The target is Prp, a ribosomal processing cysteine protease from Thermovirga. The site lies largely on its β-strands, with a helical residue and some loops at the edges.

Target sequence: MTNVRIYREGRKIKAIEVEGHSGYDEYGKDIVCSALSTVVQMVELGIREVLKCSGYDVKQDKERGFMGIYLLDSEDCEKAQILLETAAKSLKAIENGYGDYVKVWEVAHND

The starting binder is a 124-residue nanobody: EVQLVESGGGLVQPGGSLRLSCAASGRTSSINSKGWYRQAPGKGRELVAGIRVIINIKGYADSVKGRFTISRDNAKNTLYLQMNSLRPEDTAVYYCAFDDIAISPSGAEEVDYWGQGTLVTVSS

Structure prediction before any mutation:
Amino acid sequence: MTNVRIYREGRKIKAIEVEGHSGYDEYGKDIVCSALSTVVQMVELGIREVLKCSGYDVKQDKERGFMGIYLLDSEDCEKAQILLETAAKSLKAIENGYGDYVKVWEVAHND
Amino acid sequence: EVQLVESGGGLVQPGGSLRLSCAASGRTSSINSKGWYRQAPGKGRELVAGIRVIINIKGYADSVKGRFTISRDNAKNTLYLQMNSLRPEDTAVYYCAFDDIAISPSGAEEVDYWGQGTLVTVSS
Repeated sequence: MTNVRIYREGRKIKAIEVEGHSGYDEYGKDIVCSALSTVVQMVELGIREVLKCSGYDVKQDKERGFMGIYLLDSEDCEKAQILLETAAKSLKAIENGYGDYVKVWEVAHND
Repeated sequence: EVQLVESGGGLVQPGGSLRLSCAASGRTSSINSKGWYRQAPGKGRELVAGIRVIINIKGYADSVKGRFTISRDNAKNTLYLQMNSLRPEDTAVYYCAFDDIAISPSGAEEVDYWGQGTLVTVSS
């Protein structure tokens, strides 16, 4: 089971995390995990190369199948929300097609 | 190496309150997740509350939302769990957990550091 966690502060997305393996692996290939990772990697690429924002961080752990992207508290790229919301919708669409292997969780901000 | 020591457990009546503390020692600069799990007799460990340090966002299990509050004191390197409106089903051993990456409801086996636990009993 791959878990996707979307962290929000109010309406704005602060982070997206993808963790775990889908269990969709008959020949050592996990196309569901690859699709989820690609969505998150596109967000990072867009923030870094297209928007050229620096107020973000990425954490990865290959052993756990983990990738997370985080908007830091420093004032930064408002347009990153377009990328993050698009990613959230894409991840939910993958969950709709592969719900036995993917679960999307909405995590509210609490200060 | 990180060492975690919980305190503050005990016997309390339904409706009462307790505050758990988790004193951390060692190098904690790489820790990105801090939280509390609990384990009732005969059950697995359940994530109760957590903080994602890098974005300072807190999360709670549905069963404790509105009753429990996680907080921290960075100067004392201490994590807290304020438990209000306690119920008999909150009876469990409560464990402090720190991880370099993430803690989650399904991820107890991947936690880097555990405390020894502190018993909370909610009973008349």

Nothing here is measured: every structure and every effect on binding is a computational prediction. Residues are numbered sequentially along each chain, without an antibody numbering scheme.

At the start, the binder's CDR2 covers target Y7 and Y70, and its R52 forms a salt bridge with target E17. CDR3 lies against target F66 and offers D99 and E110 to target R64. Each mutant is built on the best design so far, called the reference, and compared with it. Mutations are always in the binder, and the residues they touch belong to the target.

The mutant carrying R52->K, A102->L and E110->D is predicted to bind less tightly than the reference. K52 keeps the salt bridge to E17 but loses arginine's hydrogen bond to Y7. L102 rests on E19, where alanine rested on F66. The shorter D110 gives up the salt bridge to R64 and sits near E19, a like charge. Any of these could contribute.

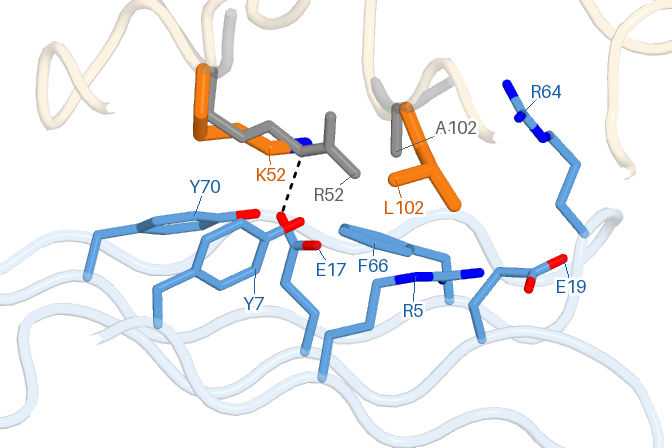
R52->K and A102->L near target Y7, E17, E19 and F66, with old side chains gray, new ones orange and target residues blue. Each close-up shows one of several predicted models, with close polar atoms joined by dashes; the text counts only contacts that most of the models share.

For D99->E, S104->R and E110->I, the prediction is strongly unfavorable. The mutant cannot be placed reliably on the target, so its contacts are unknown. Both acids that paired with R64 are altered, and an arginine replaces a serine close to target R5, so a poorer charge match is plausible.

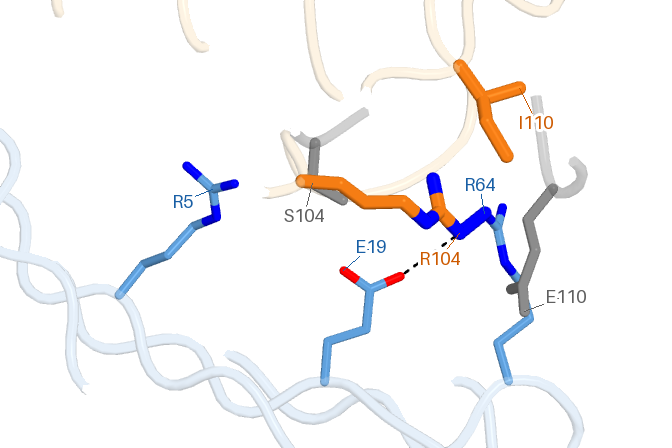
S104->R and E110->I with target R5, E19 and R64.

With K58->P, D100->K and E109->D, predicted binding stays about where it is. Lysine 58 only grazed A108 and D111, while proline leans on H109. Positions 100 and 109 have no lasting contact before or after, which may be why even a charge reversal passes unnoticed. The reference is kept.

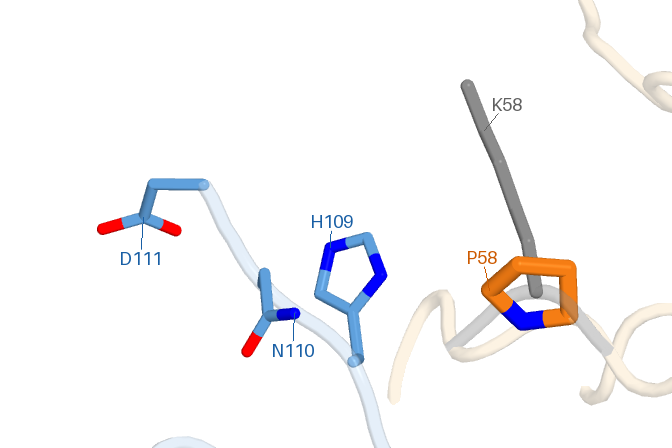
K58->P beside target H109, N110 and D111.

When D99->V and S104->T are introduced, the modelled complex is far weaker, with no dependable pose. Valine cannot replace the salt bridge from D99 to R64, and threonine adds a branch where serine just reached R5 and E19. The two effects cannot be separated.

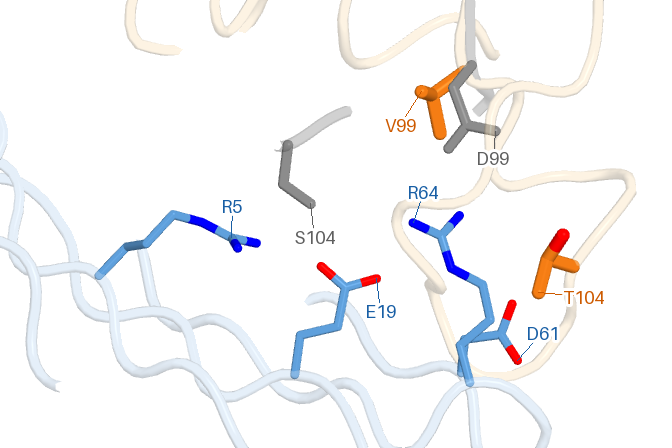
S104->T and D99->V overlaid on the reference pose, with target R5, E19, D61 and R64.

If K58->H, I101->Y and E110->T are tested together, they are expected to come out behind the reference. Position 58 stays peripheral. Y101 keeps isoleucine's contacts with R64 and F66 and spreads onto K59, Q60 and D61, but T110 has no salt bridge and hardly reaches R64. A wider footprint evidently does not guarantee a better design.

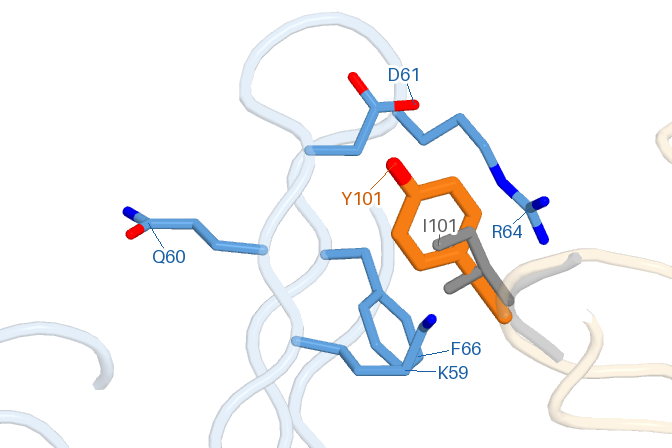
I101->Y against target K59, Q60, D61, R64 and F66.

According to the prediction, the N32->A, I54->T, I55->L mutant binds far worse than the reference, and it finds no convincing pose. In the reference, N32 touches K59, I54 lies on D57, Y70 and L72, and I55 lies on Y7 and Y70. Making one isoleucine polar and reshaping the other may spoil this largely hydrophobic fit.

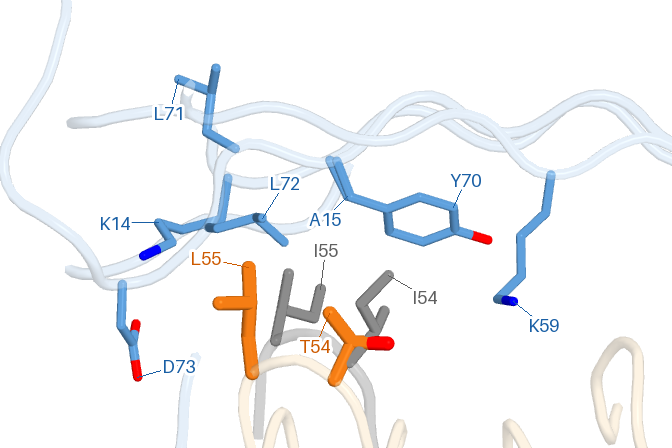
I55->L and I54->T overlaid on the reference pose, near target K14, K59, Y70 and L72.

The complex with the N56->R, S104->F, S106->Y mutant is computed to be much less tight than the reference. The original residues only brush the target: N56 at H109, S104 at R5 and E19, and S106 at N3. No reliable pose emerges, perhaps because these margins lack room for such large replacements.

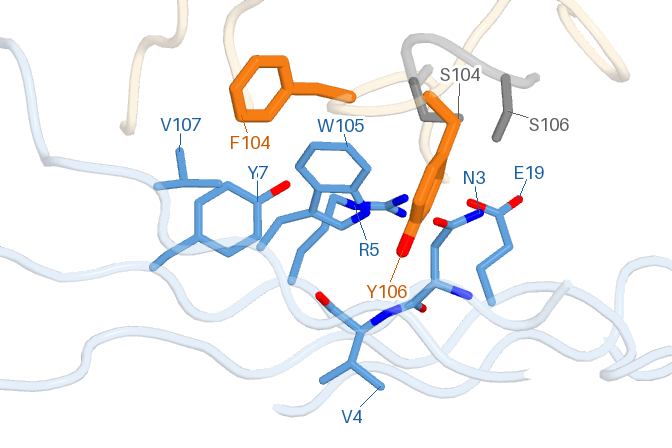
S106->Y and S104->F overlaid on the reference pose, near target N3, R5, E19 and W105.

R52->H with I57->M and I101->Q is predicted to be unfavorable. H52 holds E17 by a hydrogen bond in place of the salt bridge, M57 keeps Y7 and H109 but loses K14, and Q101 adds E19 to its contacts with R64 and F66. The whole binder shifts, and its D99 loses R64 while its D112 gains it, so the cause is hard to localize.

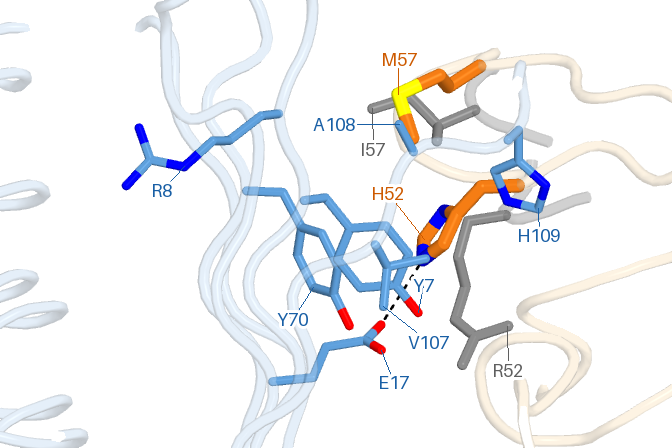
I57->M and R52->H near target Y7, E17, Y70 and H109.

With R52->K, D99->N and S106->N, predicted binding goes down. K52 again pairs with E17 without hydrogen-bonding to Y7, and N106 moves from near N3 onto target W105. Neutral N99 keeps only a hydrogen bond to R64. Binder A102 and E110 also lose their bonds to that arginine. Although binder D112 picks up a salt bridge there, the grip of CDR3 seems to loosen.

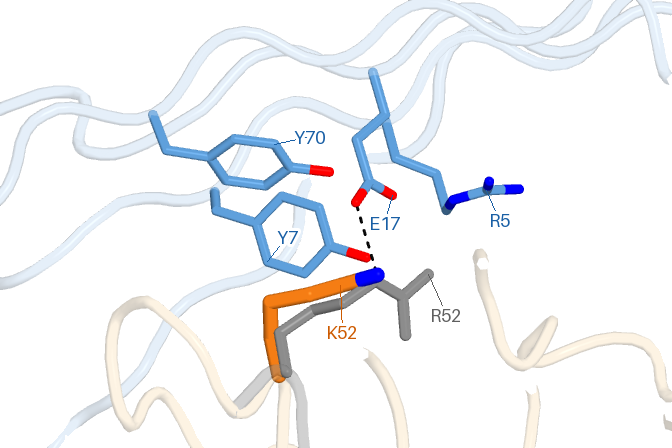
R52->K with target R5, Y7, E17 and Y70.

When I101->Q, S104->E and S106->H are introduced, the complex is predicted to be far weaker, and its pose is uncertain. Glutamine puts a polar group where isoleucine met F66, glutamate brings negative charge near E19, and histidine adds bulk near N3. Each is a possible cause.

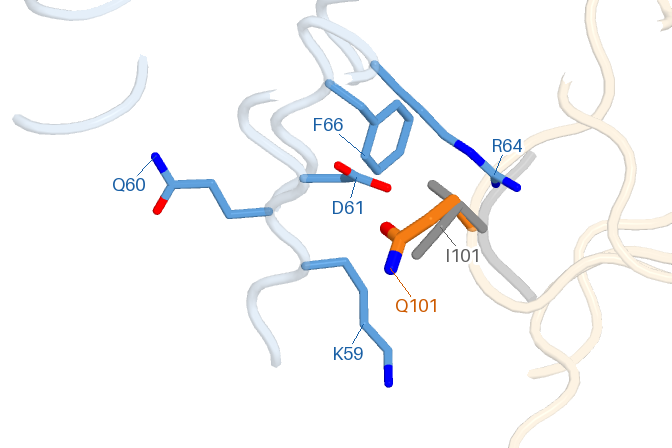
I101->Q with target K59, D61, R64 and F66.

Tested together, N32->F, I55->F and A102->G are expected to fall far behind the reference, with no trustworthy pose. The rings may crowd the places that N32 fills at K59 and I55 fills at Y7 and Y70. Glycine removes the methyl group that met F66 and may loosen the backbone that bonds to R64.

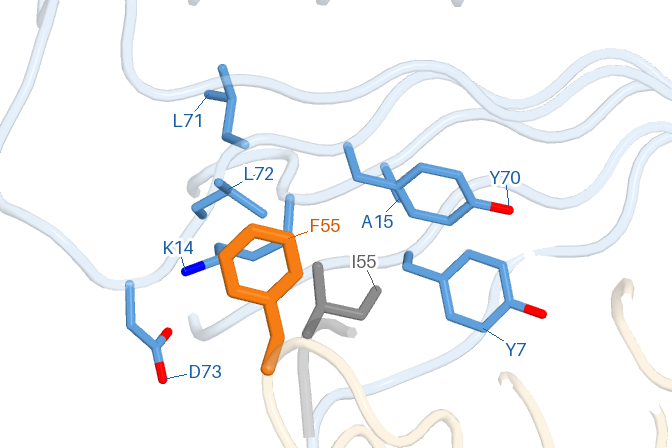
I55->F overlaid on the reference pose, near target Y7, K14, Y70 and L72.

According to the prediction, the K58->N, P105->E, E110->W mutant binds better than the reference. N58 remains a light contact, and E105 just reaches target W105, where proline had no steady partner. W110 gives up the salt bridge to R64 but lies against E63 and R64, with a backbone hydrogen bond to the latter. Binder S104 also gains a hydrogen bond to E19. A broad ring against arginine may supply what aspartate, isoleucine and threonine could not, though no mutant isolates it. This becomes the reference.

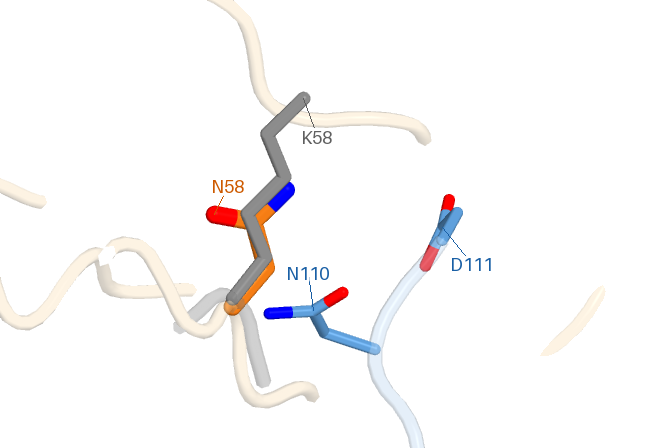
K58->N beside target N110 and D111.

The complex with the R52->K, I57->Q, D99->R mutant is modelled as far less tight than the new reference, with no settled pose. Alongside the swap to lysine near E17, glutamine replaces a hydrophobic contact with Y7 and K14. Arginine at 99 would face R64 with a like charge, which makes it a natural suspect.

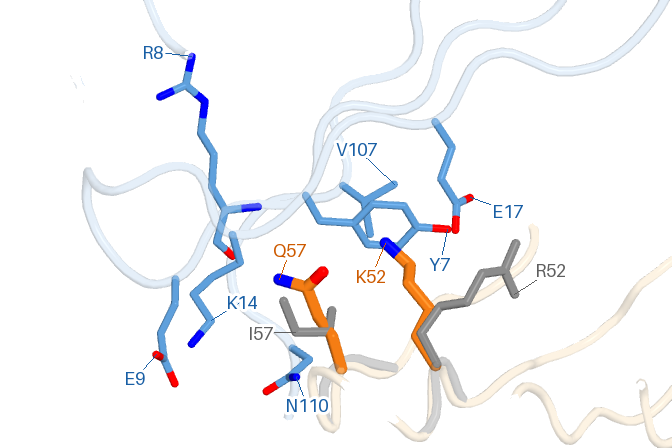
R52->K and I57->Q overlaid on the reference pose, near target Y7, K14 and E17.

For I57->H, I103->L and G107->H, the prediction is favorable. Isoleucine 57 touched Y7 and K14, whereas histidine lies on Y7, V107 and H109 and hydrogen-bonds to the backbone of A108. A ring that both packs and bonds seems well suited here, unlike flexible methionine or glutamine. L103 and H107 only skim R5 and E19, respectively, although binder E105 now forms a salt bridge with R5. All three mutations pass into the reference.

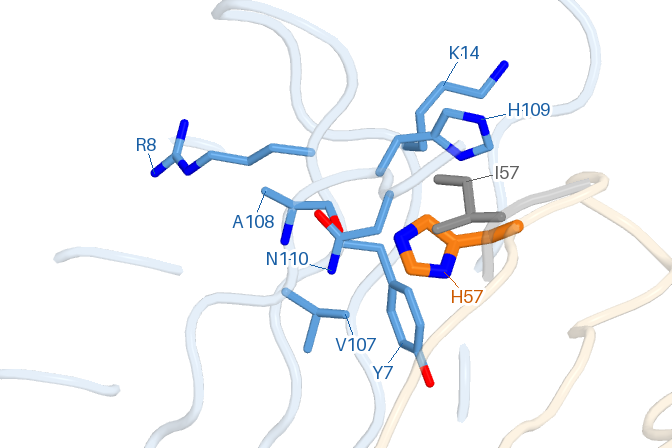
I57->H among target Y7, K14, V107, A108 and H109.

With R52->N and E109->D, predicted binding goes up. N52 stays on Y7, trades the salt bridge to E17 for a hydrogen bond, and removes a positive charge from beside R5. Binder E105 now packs against R5 and target W105, and binder H57 bonds to the backbone of R8. D109 still has no steady contact and was part of an earlier neutral mutant, so N52 is the likelier cause. Relief of repulsion may not be the whole explanation, since histidine also bonded to E17 in a mutant that fared worse; small size may matter too. Both mutations are carried forward.

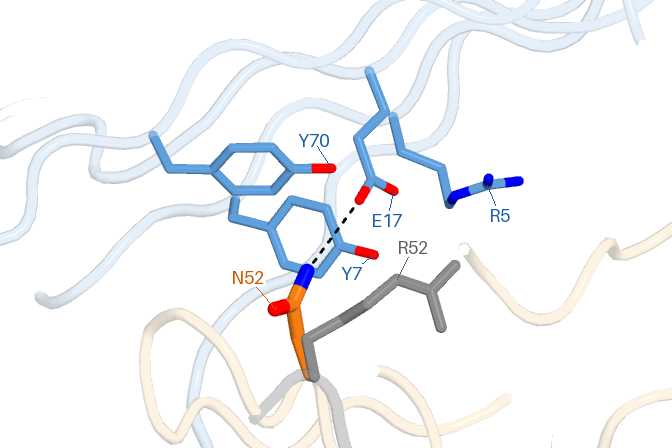
R52->N with target R5, Y7, E17 and Y70.

When I55->L, I101->R and S104->M are introduced, the computed complex is much weaker and cannot be placed with confidence. Leucine reshapes a residue fitted against Y7, K14 and Y70. Arginine puts positive charge beside R64, and methionine cannot reproduce serine's hydrogen bond to E19.

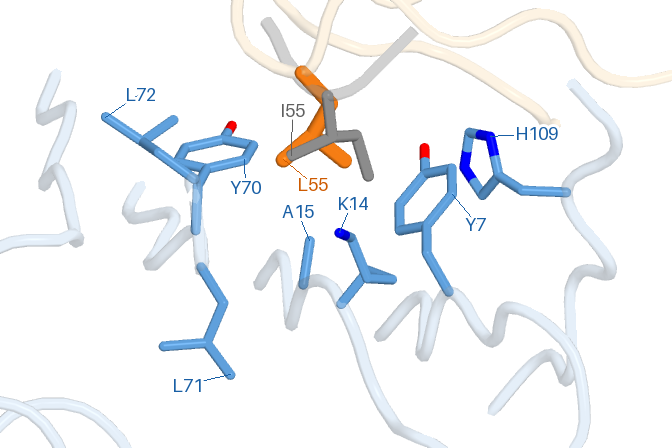
I55->L overlaid on the reference pose, near target Y7, K14 and Y70.

If G59->E, I101->T and S104->D are tested, they are expected to land far behind the reference. E59 gains a salt bridge to R5 and packs on V107, which glycine only grazed. T101 leaves D61 and hydrogen-bonds to E19 and R64. However, D104 loses serine's bond to E19, and binder A102 loses both R64 and F66. The new polar contacts apparently cannot make up for the disturbance in CDR3.

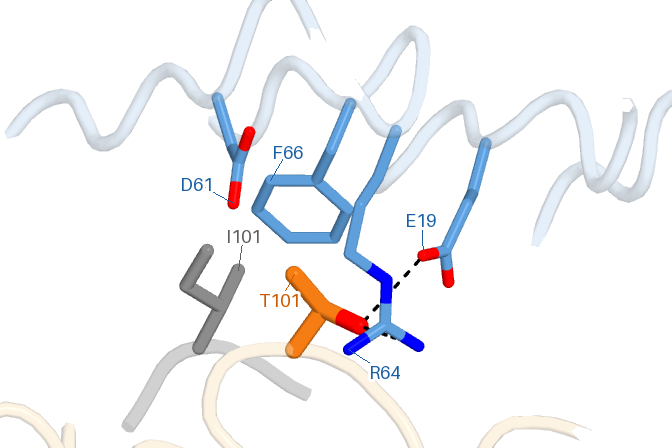
I101->T with target E19, D61, R64 and F66.

The best design overall is therefore the reference carrying R52->N, I57->H, K58->N, I103->L, P105->E, G107->H, E109->D and E110->W. It is predicted to bind far better than the start, with a confidently modelled interface.

Final sequence: EVQLVESGGGLVQPGGSLRLSCAASGRTSSINSKGWYRQAPGKGRELVAGINVIINHNGYADSVKGRFTISRDNAKNTLYLQMNSLRPEDTAVYYCAFDDIALSESHADWVDYWGQGTLVTVSS

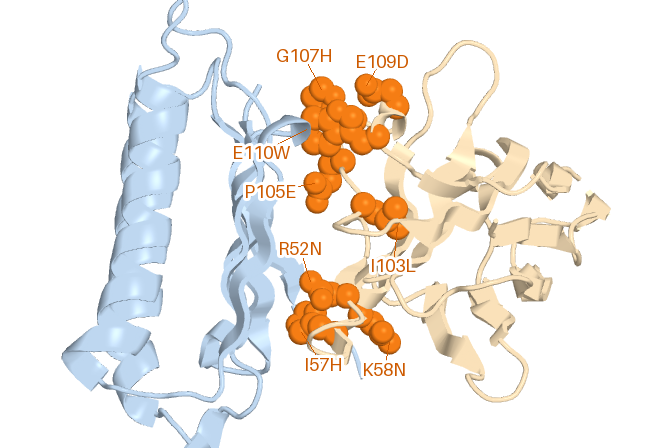
The final complex, with the target pale blue, the binder pale orange and side chains that differ from the start as orange spheres.

The predictions favor a binder that holds two patches, though mutations came in groups and individual preferences remain inferences. Around target Y7 and Y70, they favor isoleucines at binder positions 54 and 55, a small neutral hydrogen-bonding residue at 52 facing E17, and histidine at 57 to pack and reach the target backbone. Binder N58 extends this patch by bonding to target H109 and D111.

Around target R64 and F66, they favor aspartate at binder position 99, isoleucine at 101, alanine at 102 and tryptophan at 110. Nearby, serines at 104 and 106 bond to target E19 and N3, and glutamate at 105 pairs with target R5. The modelled results argue against positive charge facing R5 or R64, bulk at 104 or 106, and even conservative changes at 55, 99 or 104. Every mutant that altered 55, 99, 101 or 104 is predicted to bind worse, including some that gained new contacts.